Stepwise mutation of a two-helix minibinder against a CSN8/PSMD8/EIF3K domain-containing protein

The target is the CSN8/PSMD8/EIF3K domain-containing protein from Notothenioidei.

Target sequence: MPAAVIMEENYDKVLEQCEAQELEAPGGIATPQVYAQLLSLYLLNNDMNNGRYLWKRIPQAIKSANPELTSIWAVGQRIWQRDFPGVYTTIAAFQWTENILPVMEALRGTNKVFSEDSL

Starting binder sequence: QLTPRELRELRRKALRFLYRGAREKRPEIQDAIKENPGDPEAIEELFAEIDEEYEEIFKIIKAINEELAAQ

In silico complex, binder last:
Amino acid sequence: MPAAVIMEENYDKVLEQCEAQELEAPGGIATPQVYAQLLSLYLLNNDMNNGRYLWKRIPQAIKSANPELTSIWAVGQRIWQRDFPGVYTTIAAFQWTENILPVMEALRGTNKVFSEDSL
Amino acid sequence: QLTPRELRELRRKALRFLYRGAREKRPEIQDAIKENPGDPEAIEELFAEIDEEYEEIFKIIKAINEELAAQ
């Protein structure tokens, strides 16, 4: 994907591509990178149920082996608890990979908009 | 007994149903957040009710994945 992947319009296309990869995955198990992109993009889109349901179907072995996934999930839990300071600190505490970092920066900006004054 | 191809097709249908159905609940969740500020337990109760709707689809996906792995 070109550098334009981080634009808002491109996030929707990246999401659709990741869903297609899961649908076509042999054995029904996508890669950890596909799961990380899906989970983070579901959070960015306020798609809490798809995020929760993705987490329910990711095998435990993949969760245990991939701390980035667990860290994305922790961010989502803070959002759902409306712990907005916790969202900022949880995002800041992890060194995100290059595909996830822009999504987390976008989510941090969105979280500022969703402060108590915004919701 | 279903073939691997038939199992993958059923899984594909179940996942599409899940993606779409879960996404369609976004307005309901957003409304519940607005109506229940500072009440995370009310949101968790809504999630529990929604999860009852999808419990069978999760069982189907899990069973398919287990059967495919066994083959």
């Amino acid at each position: 994907m070109p550098a334009a992947v981080i634009m808002e319009e491109n996030y929707d296309k990246v999401l659709e591509q990741c869903e297609a990869q899961e649908l076509e995955a042999p054995g029904g198990i996508a890669t950890p990178q596909v799961y990380a992109q899906l989970l983070s993009l579901y959070l960015l889109n306020n798609d809490m149920n798809n995020g929760r349901y993705l987490w329910k179907r990711i095998p435990q072995a993949i969760k245990s082996a991939n701390p980035e996934l667990t860290s994305i999930w922790a961010v989502g839990q803070r959002i759902w608890q409306r712990d907005f300071p916790g969202v900022y600190t949880t995002i800041a505490a992890f060194q995100w990979t290059e595909n996830i970092l822009p999504v987390m920066e976008a989510l941090r900006g969105t979280n500022k908009v969703f402060s108590e004054d915004s919701l | 007994q279903l073939t691997p191809r038939e199992l993958r097709e059923l899984r594909r249908k179940a996942l599409r149903f899940l993606y779409r159905g879960a996404r369609e609940k976004r307005p309901e969740i957003q409304d519940a957040i607005k109506e229940n500020p500072g009440d995370p337990e009310a949101i968790e109760e809504l999630f529990a009710e929604i999860d009852e709707e999808y419990e069978e689809i999760f069982k189907i996906i899990k069973a398919i994945n287990e059967e495919l792995a066994a083959q």

Structures and outcomes alike were computed, not measured: each effect comes from comparing how a structure prediction model scored the interface before and after the change.

1. Step 1 introduced Y19R/N65Q into the starting design. Predicted binding was stronger, and the double mutant became the current lead. On the binder's first helix, Tyr19 had packed against target Glu19 and Leu23 and hydrogen-bonded to Glu22. Arg19 kept the packing, formed a salt bridge with Glu22 and hydrogen-bonded to the backbone of Glu19. Its positive charge probably suits this acidic patch, although target Arg57 lies close by. On the second helix, Asn65 had made only slight contact with the glycine loop, whereas Gln65 packed against target Ile29. The two contributions were not separated.

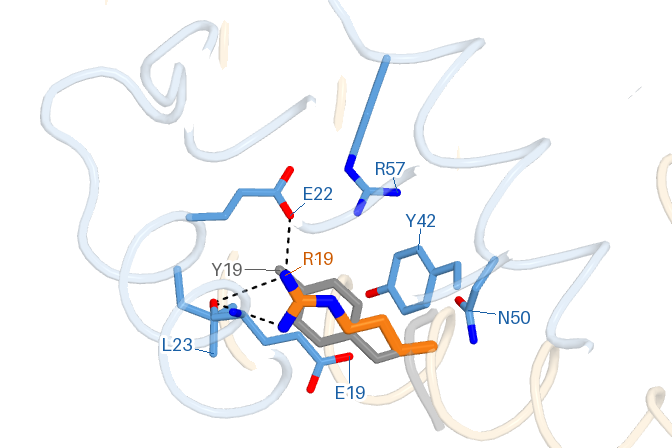
Close-up of Y19R with target residues Glu19, Glu22, Leu23 and Arg57; the old side chain is gray, the new one orange and the target's residues blue. In every panel, a dashed line is a polar contact in that particular model; the text counts only contacts that most of the models share.

2. Step 2 combined R23V/K25E/F58D. The mutations were predicted to diminish binding severely, and the current lead was retained. In the lead, binder Arg23 bridged target Glu19 and Asp47, Lys25 lightly touched Asn49, and Phe58 packed against Lys56 and Arg57. The variant gave no reliable docked structure, so its new contacts cannot be read. One plausible factor is that Asp58, small and charged, could not replace the broad hydrophobic surface of Phe.

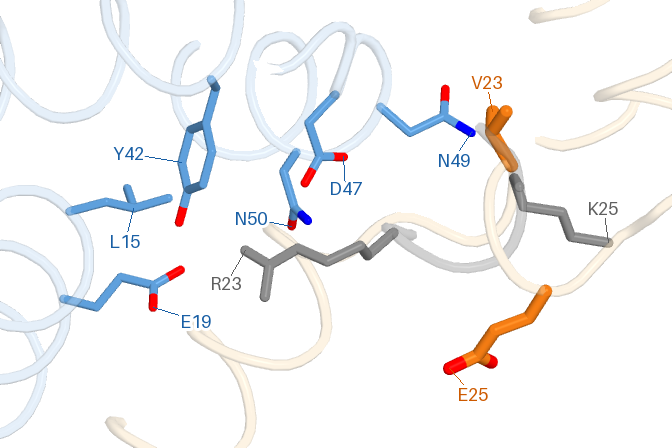
Close-up of R23V and K25E, laid onto the earlier design's pose, with target residues Glu19, Asp47 and Asn49.

3. Step 3 tested R11F/A69S. Predicted affinity increased, and this variant became the current lead. Binder Arg11, near the start of the first helix, had formed a salt bridge with target Glu22 and hydrogen bonds to the backbone of Glu22 and Gly28. Phe11 gave these up and kept only its packing against Gly28. Position 69 had no steady contact before or after. Gln65 gained a hydrogen bond to the backbone of Gly28, but the contacts as a whole do not clearly explain the gain.

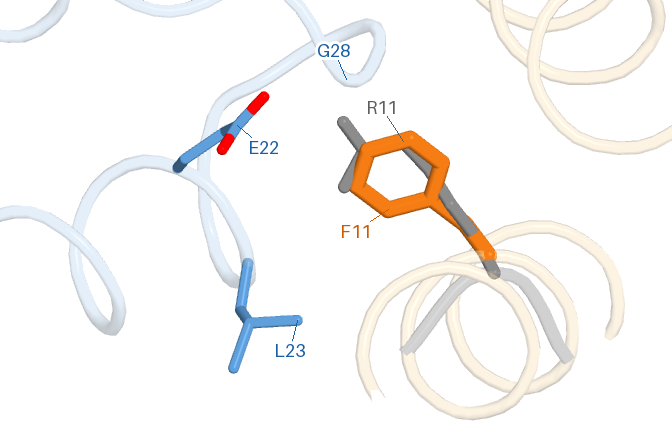
Close-up of R11F with target residues Glu22, Leu23 and Gly28.

4. Step 4 examined I33M/I50V/Y54L. Predicted binding was essentially unchanged, so the current lead stayed in place. Binder Ile33 had packed against target Met48 and Arg82; Met33 held Met48 and reached Trp80. Leu54 still packed against Tyr53, as Tyr54 had, while Val50 lost the faint contacts of Ile50. All three replacements remained hydrophobic, which may be why they were tolerated together.

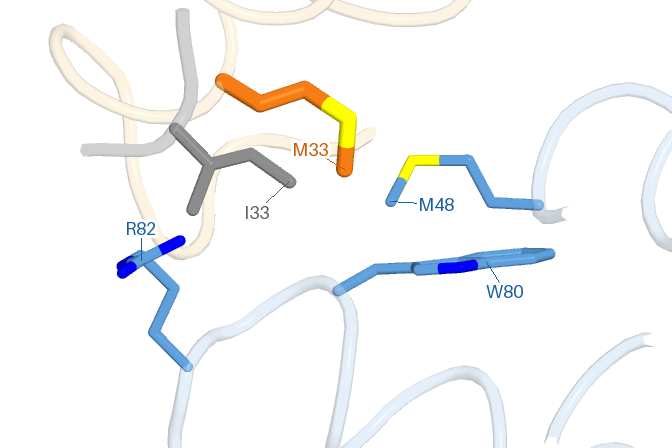
Close-up of I33M with target residues Met48, Trp80 and Arg82.

5. Step 5 paired R19K/I50T. Predicted affinity decreased sharply, and the current lead was kept. Lys19 lost Arg19's salt bridge with target Glu22 and its hydrogen bonds, packing against Asp47 instead. Binder Arg23 also lost its salt bridges with Glu19 and Asp47. Thr50 made no steady contact, where Ile50 had made only faint ones. Lysine and arginine are both positively charged, so charge alone does not explain the drop, and neither mutation can be singled out.

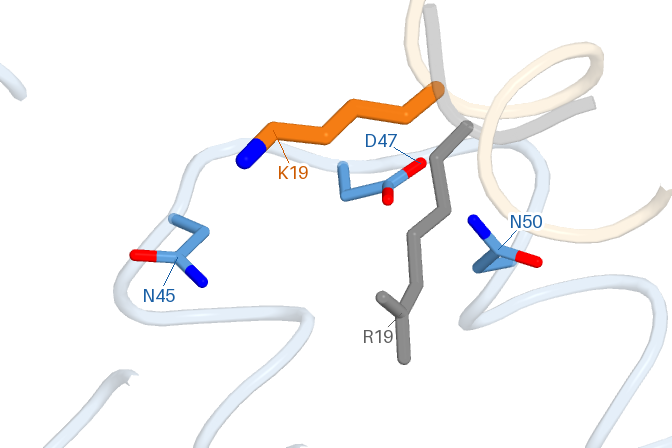
Close-up of R19K, with the old binder laid onto the new pose, and target residues Asn45, Asp47 and Asn50.

6. Step 6 brought in R16W/L18K/F58L. Predicted binding was far weaker, leaving the current lead unchanged. Previously, binder Arg16 had packed against target Leu23, Leu18 against Tyr53, and Phe58 against Lys56 and Arg57. No trustworthy pose emerged for the variant, so the replacements' contacts are unknown. Putting a charged lysine where Leu18 had met the ring of Tyr53 may have contributed, but the other two mutations could have too.

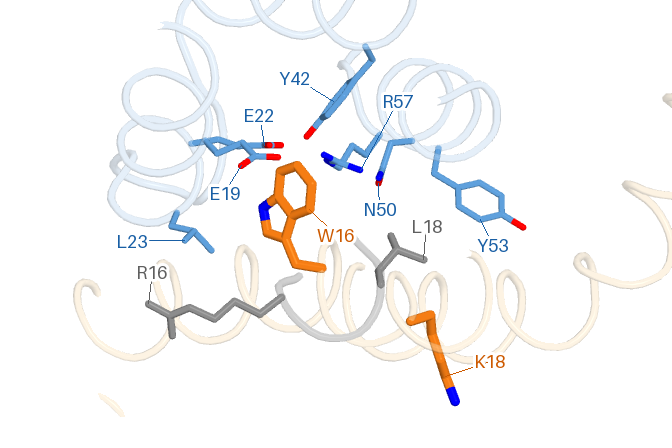
Close-up of L18K and R16W, laid onto the earlier design's pose, with target residues Leu23 and Tyr53.

7. Step 7 applied F11Y/R12E/I61E. The set was predicted to diminish binding, and the current lead was not replaced. Tyr11 still packed against target Gly28 and added a hydrogen bond to its backbone. Glu61 gained packing against Arg57, where Ile61 had made no steady contact. Glu12, however, lost the salt bridge that Arg12 had formed with target Glu24, though it still packed against Leu23. Repulsion between two acidic side chains is a likely contributor.

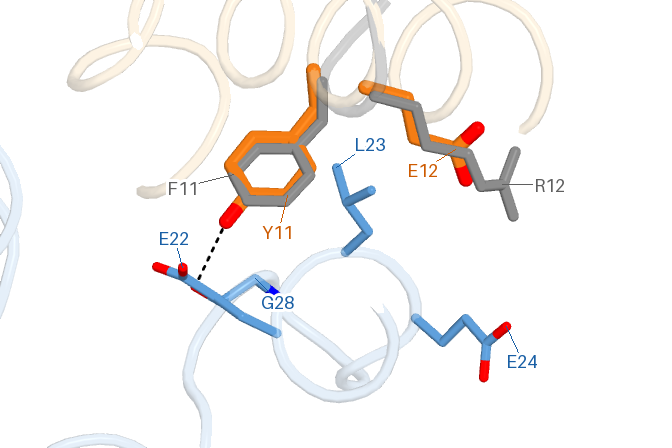
Close-up of F11Y and R12E with target residues Leu23, Glu24 and Gly28.

8. Step 8 tried F11N/L15I/R23N. Predicted affinity held level, and the current lead remained. Asn11 made only marginal contact with target Gly28. Ile15 preserved all of Leu15's packing, against Glu22, Leu23 and Arg57. Asn23 gave up Arg23's salt bridges with Glu19 and Asp47, but binder Arg19 gained one with Glu19, which may have offset part of that loss.

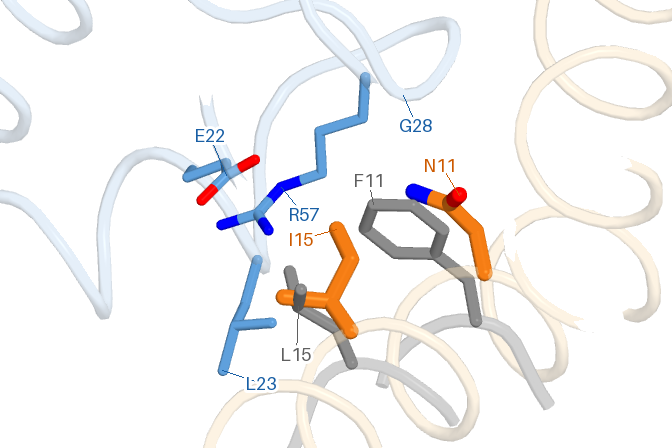
Close-up of L15I and F11N with target residues Glu22, Leu23, Gly28 and Arg57.

9. Step 9 made R19Y/K62R. Predicted binding was much weaker, so the current lead stood. Tyr19 restored the starting residue: it packed against target Glu19 and Leu23 and hydrogen-bonded to Glu22, but had no charge with which to form Arg19's salt bridge. That loss probably mattered, in keeping with step 1. Position 62 made at most slight contact with Lys56 and Arg57, though its mutation was not tested separately.

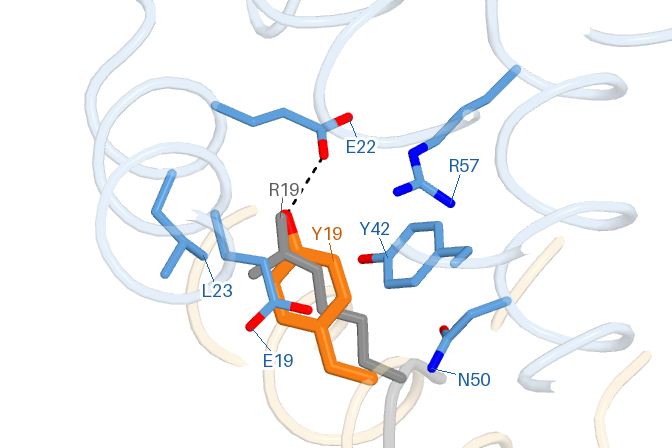
Close-up of R19Y with target residues Glu19, Glu22, Leu23 and Asn50.

10. Step 10 substituted L15F/I29L. Predicted affinity fell steeply, and the current lead was unchanged. Phe15 packed against the same target residues as Leu15, namely Glu22, Leu23 and Arg57, but the neighboring binder residues Arg12 and Arg16 lost their packing against Leu23. The bulkier ring may have crowded them. Leu29 packed against target Met48, where Ile29 had packed against Asn49, so a contribution from position 29 remains possible.

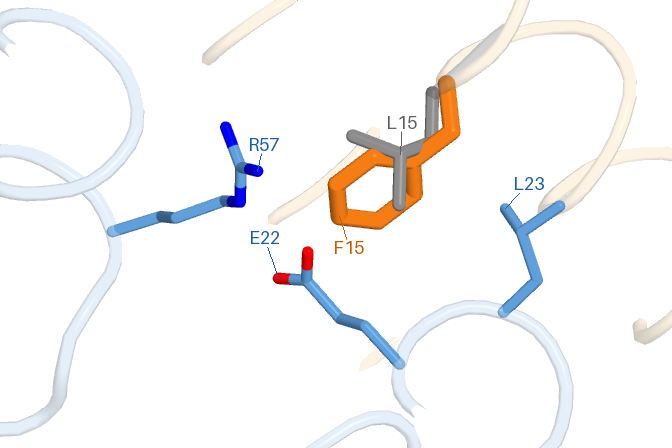
Close-up of L15F with target residues Glu22, Leu23 and Arg57.

11. Step 11 joined R23I/R26L/D51E. A large loss of binding was predicted, and the current lead carried on. Binder Arg23 and Arg26 had both met target Asp47, Arg23 through a salt bridge, while Asp51 on the second helix bridged Arg52 and hydrogen-bonded to Tyr53. The variant had no dependable pose. Removing two positive charges beside Asp47 at once is a reasonable suspect, but the effect of the longer Glu51 cannot be separated from it.

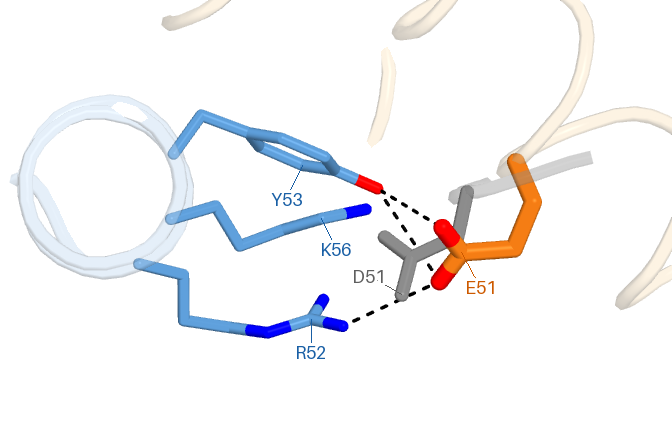
Close-up of D51E with target residues Arg52, Tyr53 and Lys56.

12. Step 12 set L18D/L68F. Predicted binding was drastically weaker, and the current lead held. Leu18 had packed against target Tyr53, but Asp18 made no steady contact. Phe68 moved from Gly27, which Leu68 had touched, to Leu23 and Glu24, and the whole binder shifted on the target. A charged side chain is a poor substitute for leucine against an aromatic ring, which may explain part of the loss.

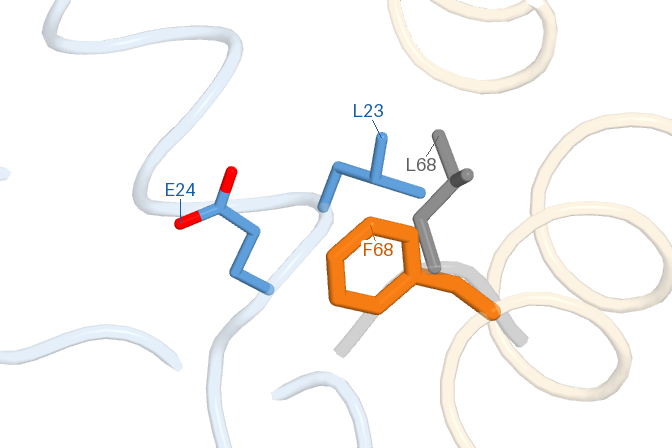
Close-up of L68F, with the old binder laid onto the new pose, and target residues Leu23 and Glu24.

13. Step 13 incorporated I29T/Q30N/K62R. The combination was predicted to boost binding and became the current lead. Thr29 kept Ile29's packing against target Asn49 and added a hydrogen bond to it, a sensible match of polar partners. The backbones of binder Ala22 and Lys25 also gained hydrogen bonds to Asn49. Asn30 and Arg62 made only light contacts, and Arg26 lost its hydrogen bond to the backbone of Asn45. The gain belongs to the set, not demonstrably to Thr29.

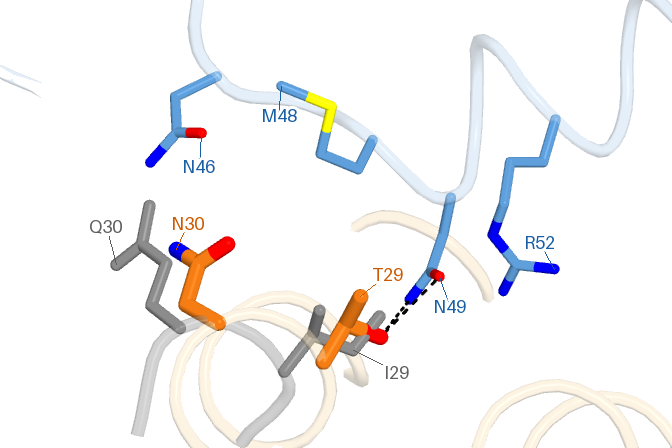
Close-up of I29T and Q30N with target residues Asn46, Met48 and Asn49.

14. Step 14 evaluated K25A/Y54L. No meaningful change in predicted affinity followed, and the current lead was kept. Ala25 lost the backbone hydrogen bond to target Asn49, while Leu54 again packed against Tyr53 in place of Tyr54. Binder Arg26 recovered its hydrogen bond to the backbone of Asn45, which may have helped to balance the loss.

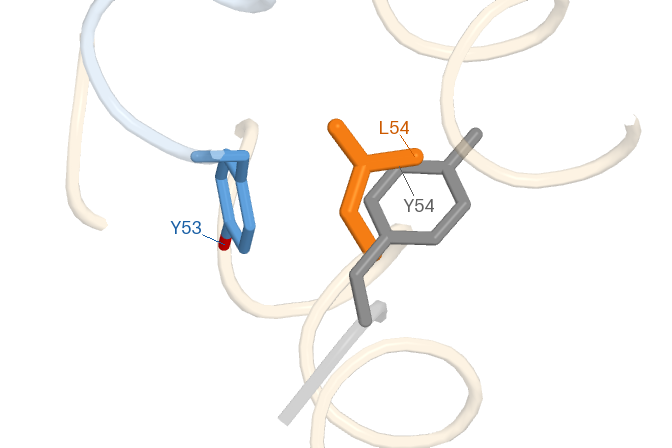
Close-up of Y54L with target residue Tyr53.

15. Step 15 changed R12M/R19K. Predicted binding was about the same, so the current lead was not replaced. Met12 kept the packing against target Leu23 without Arg12's salt bridge to Glu24. Lys19 exchanged Arg19's salt bridge with Glu22 for one with Glu19, so a positive charge still served the acidic patch. R19K was therefore not ruinous in this setting, which leaves the large loss in step 5 unexplained.

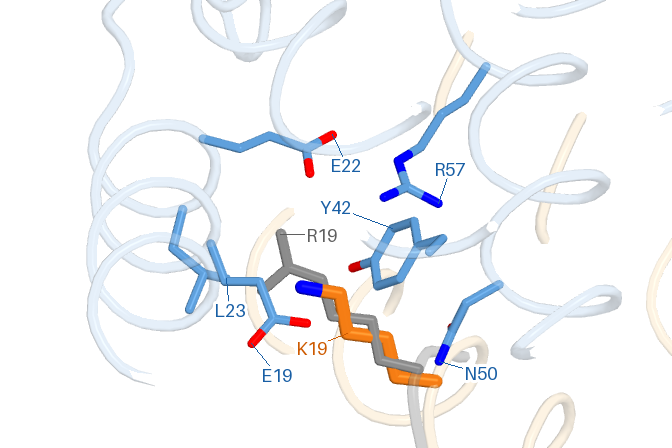
Close-up of R19K with target residues Glu19, Glu22 and Asn50.

16. Step 16 assembled K25A/R26A/I33M. Predicted affinity decreased, and the current lead was retained. Ala25 lost its backbone hydrogen bond to target Asn49, and Met33 packed against Met48 and Trp80, where Ile33 had met Trp80 and Arg82. K25A and I33M had each appeared in sets that changed little, so suspicion falls on R26A, which removed a positive charge near Asp47. That remains an inference.

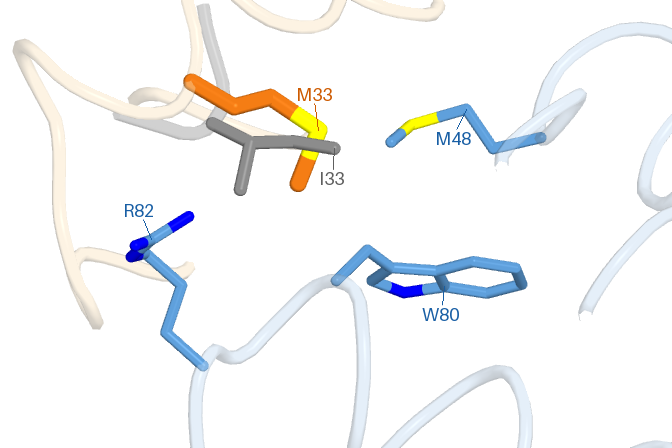
Close-up of I33M with target residues Met48, Trp80 and Arg82.

The best design overall was the lead from step 13, which combines Y19R/N65Q, R11F/A69S and I29T/Q30N/K62R. Its predicted binding was far stronger than that of the starting design.

Final binder sequence: QLTPRELRELFRKALRFLRRGAREKRPETNDAIKENPGDPEAIEELFAEIDEEYEEIFKIIRAIQEELSAQ

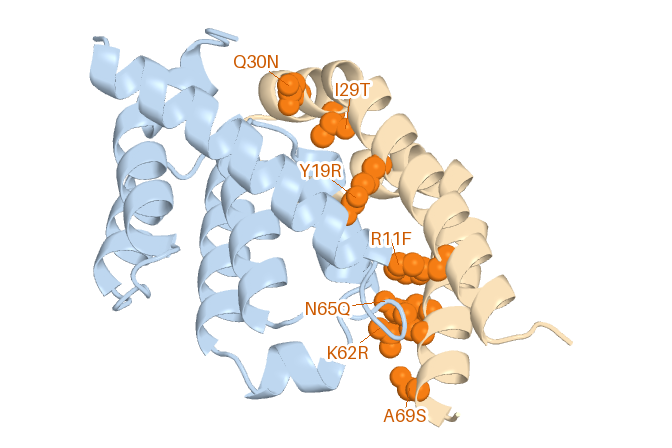
The whole final complex, with the target pale blue, the binder pale orange and the side chains that differ from the start as orange spheres.

What this target wants from a binder

The predictions favor a first helix that carries positive charge toward target Glu19, Glu22 and Asp47. Position 19 is the clearest case: arginine was favored over tyrosine, and lysine gave mixed results. Arginine at 26 also seems worth keeping, while position 23 tolerated asparagine in one set. At position 12, arginine or methionine served, but glutamate facing Glu24 is best avoided.

Between these charges, the helix needs hydrophobic side chains of modest size. Leucine or isoleucine suited position 15, whereas phenylalanine accompanied a large loss. Leucine at 18 should stay against Tyr53, since both sets that placed a charge there fared far worse. Position 29, facing Asn49, appears to suit threonine, and position 33 accepted isoleucine or methionine near Trp80.

On the second helix, Tyr53 accepted either tyrosine or leucine from position 54. Phenylalanine at 58 and aspartate at 51 are prudent to keep, although their replacements were tested only alongside other mutations. Glutamine at 65 reaches the glycine loop and belongs to the best design. Phenylalanine at 11 does too, but its benefit is the least well explained by the contacts.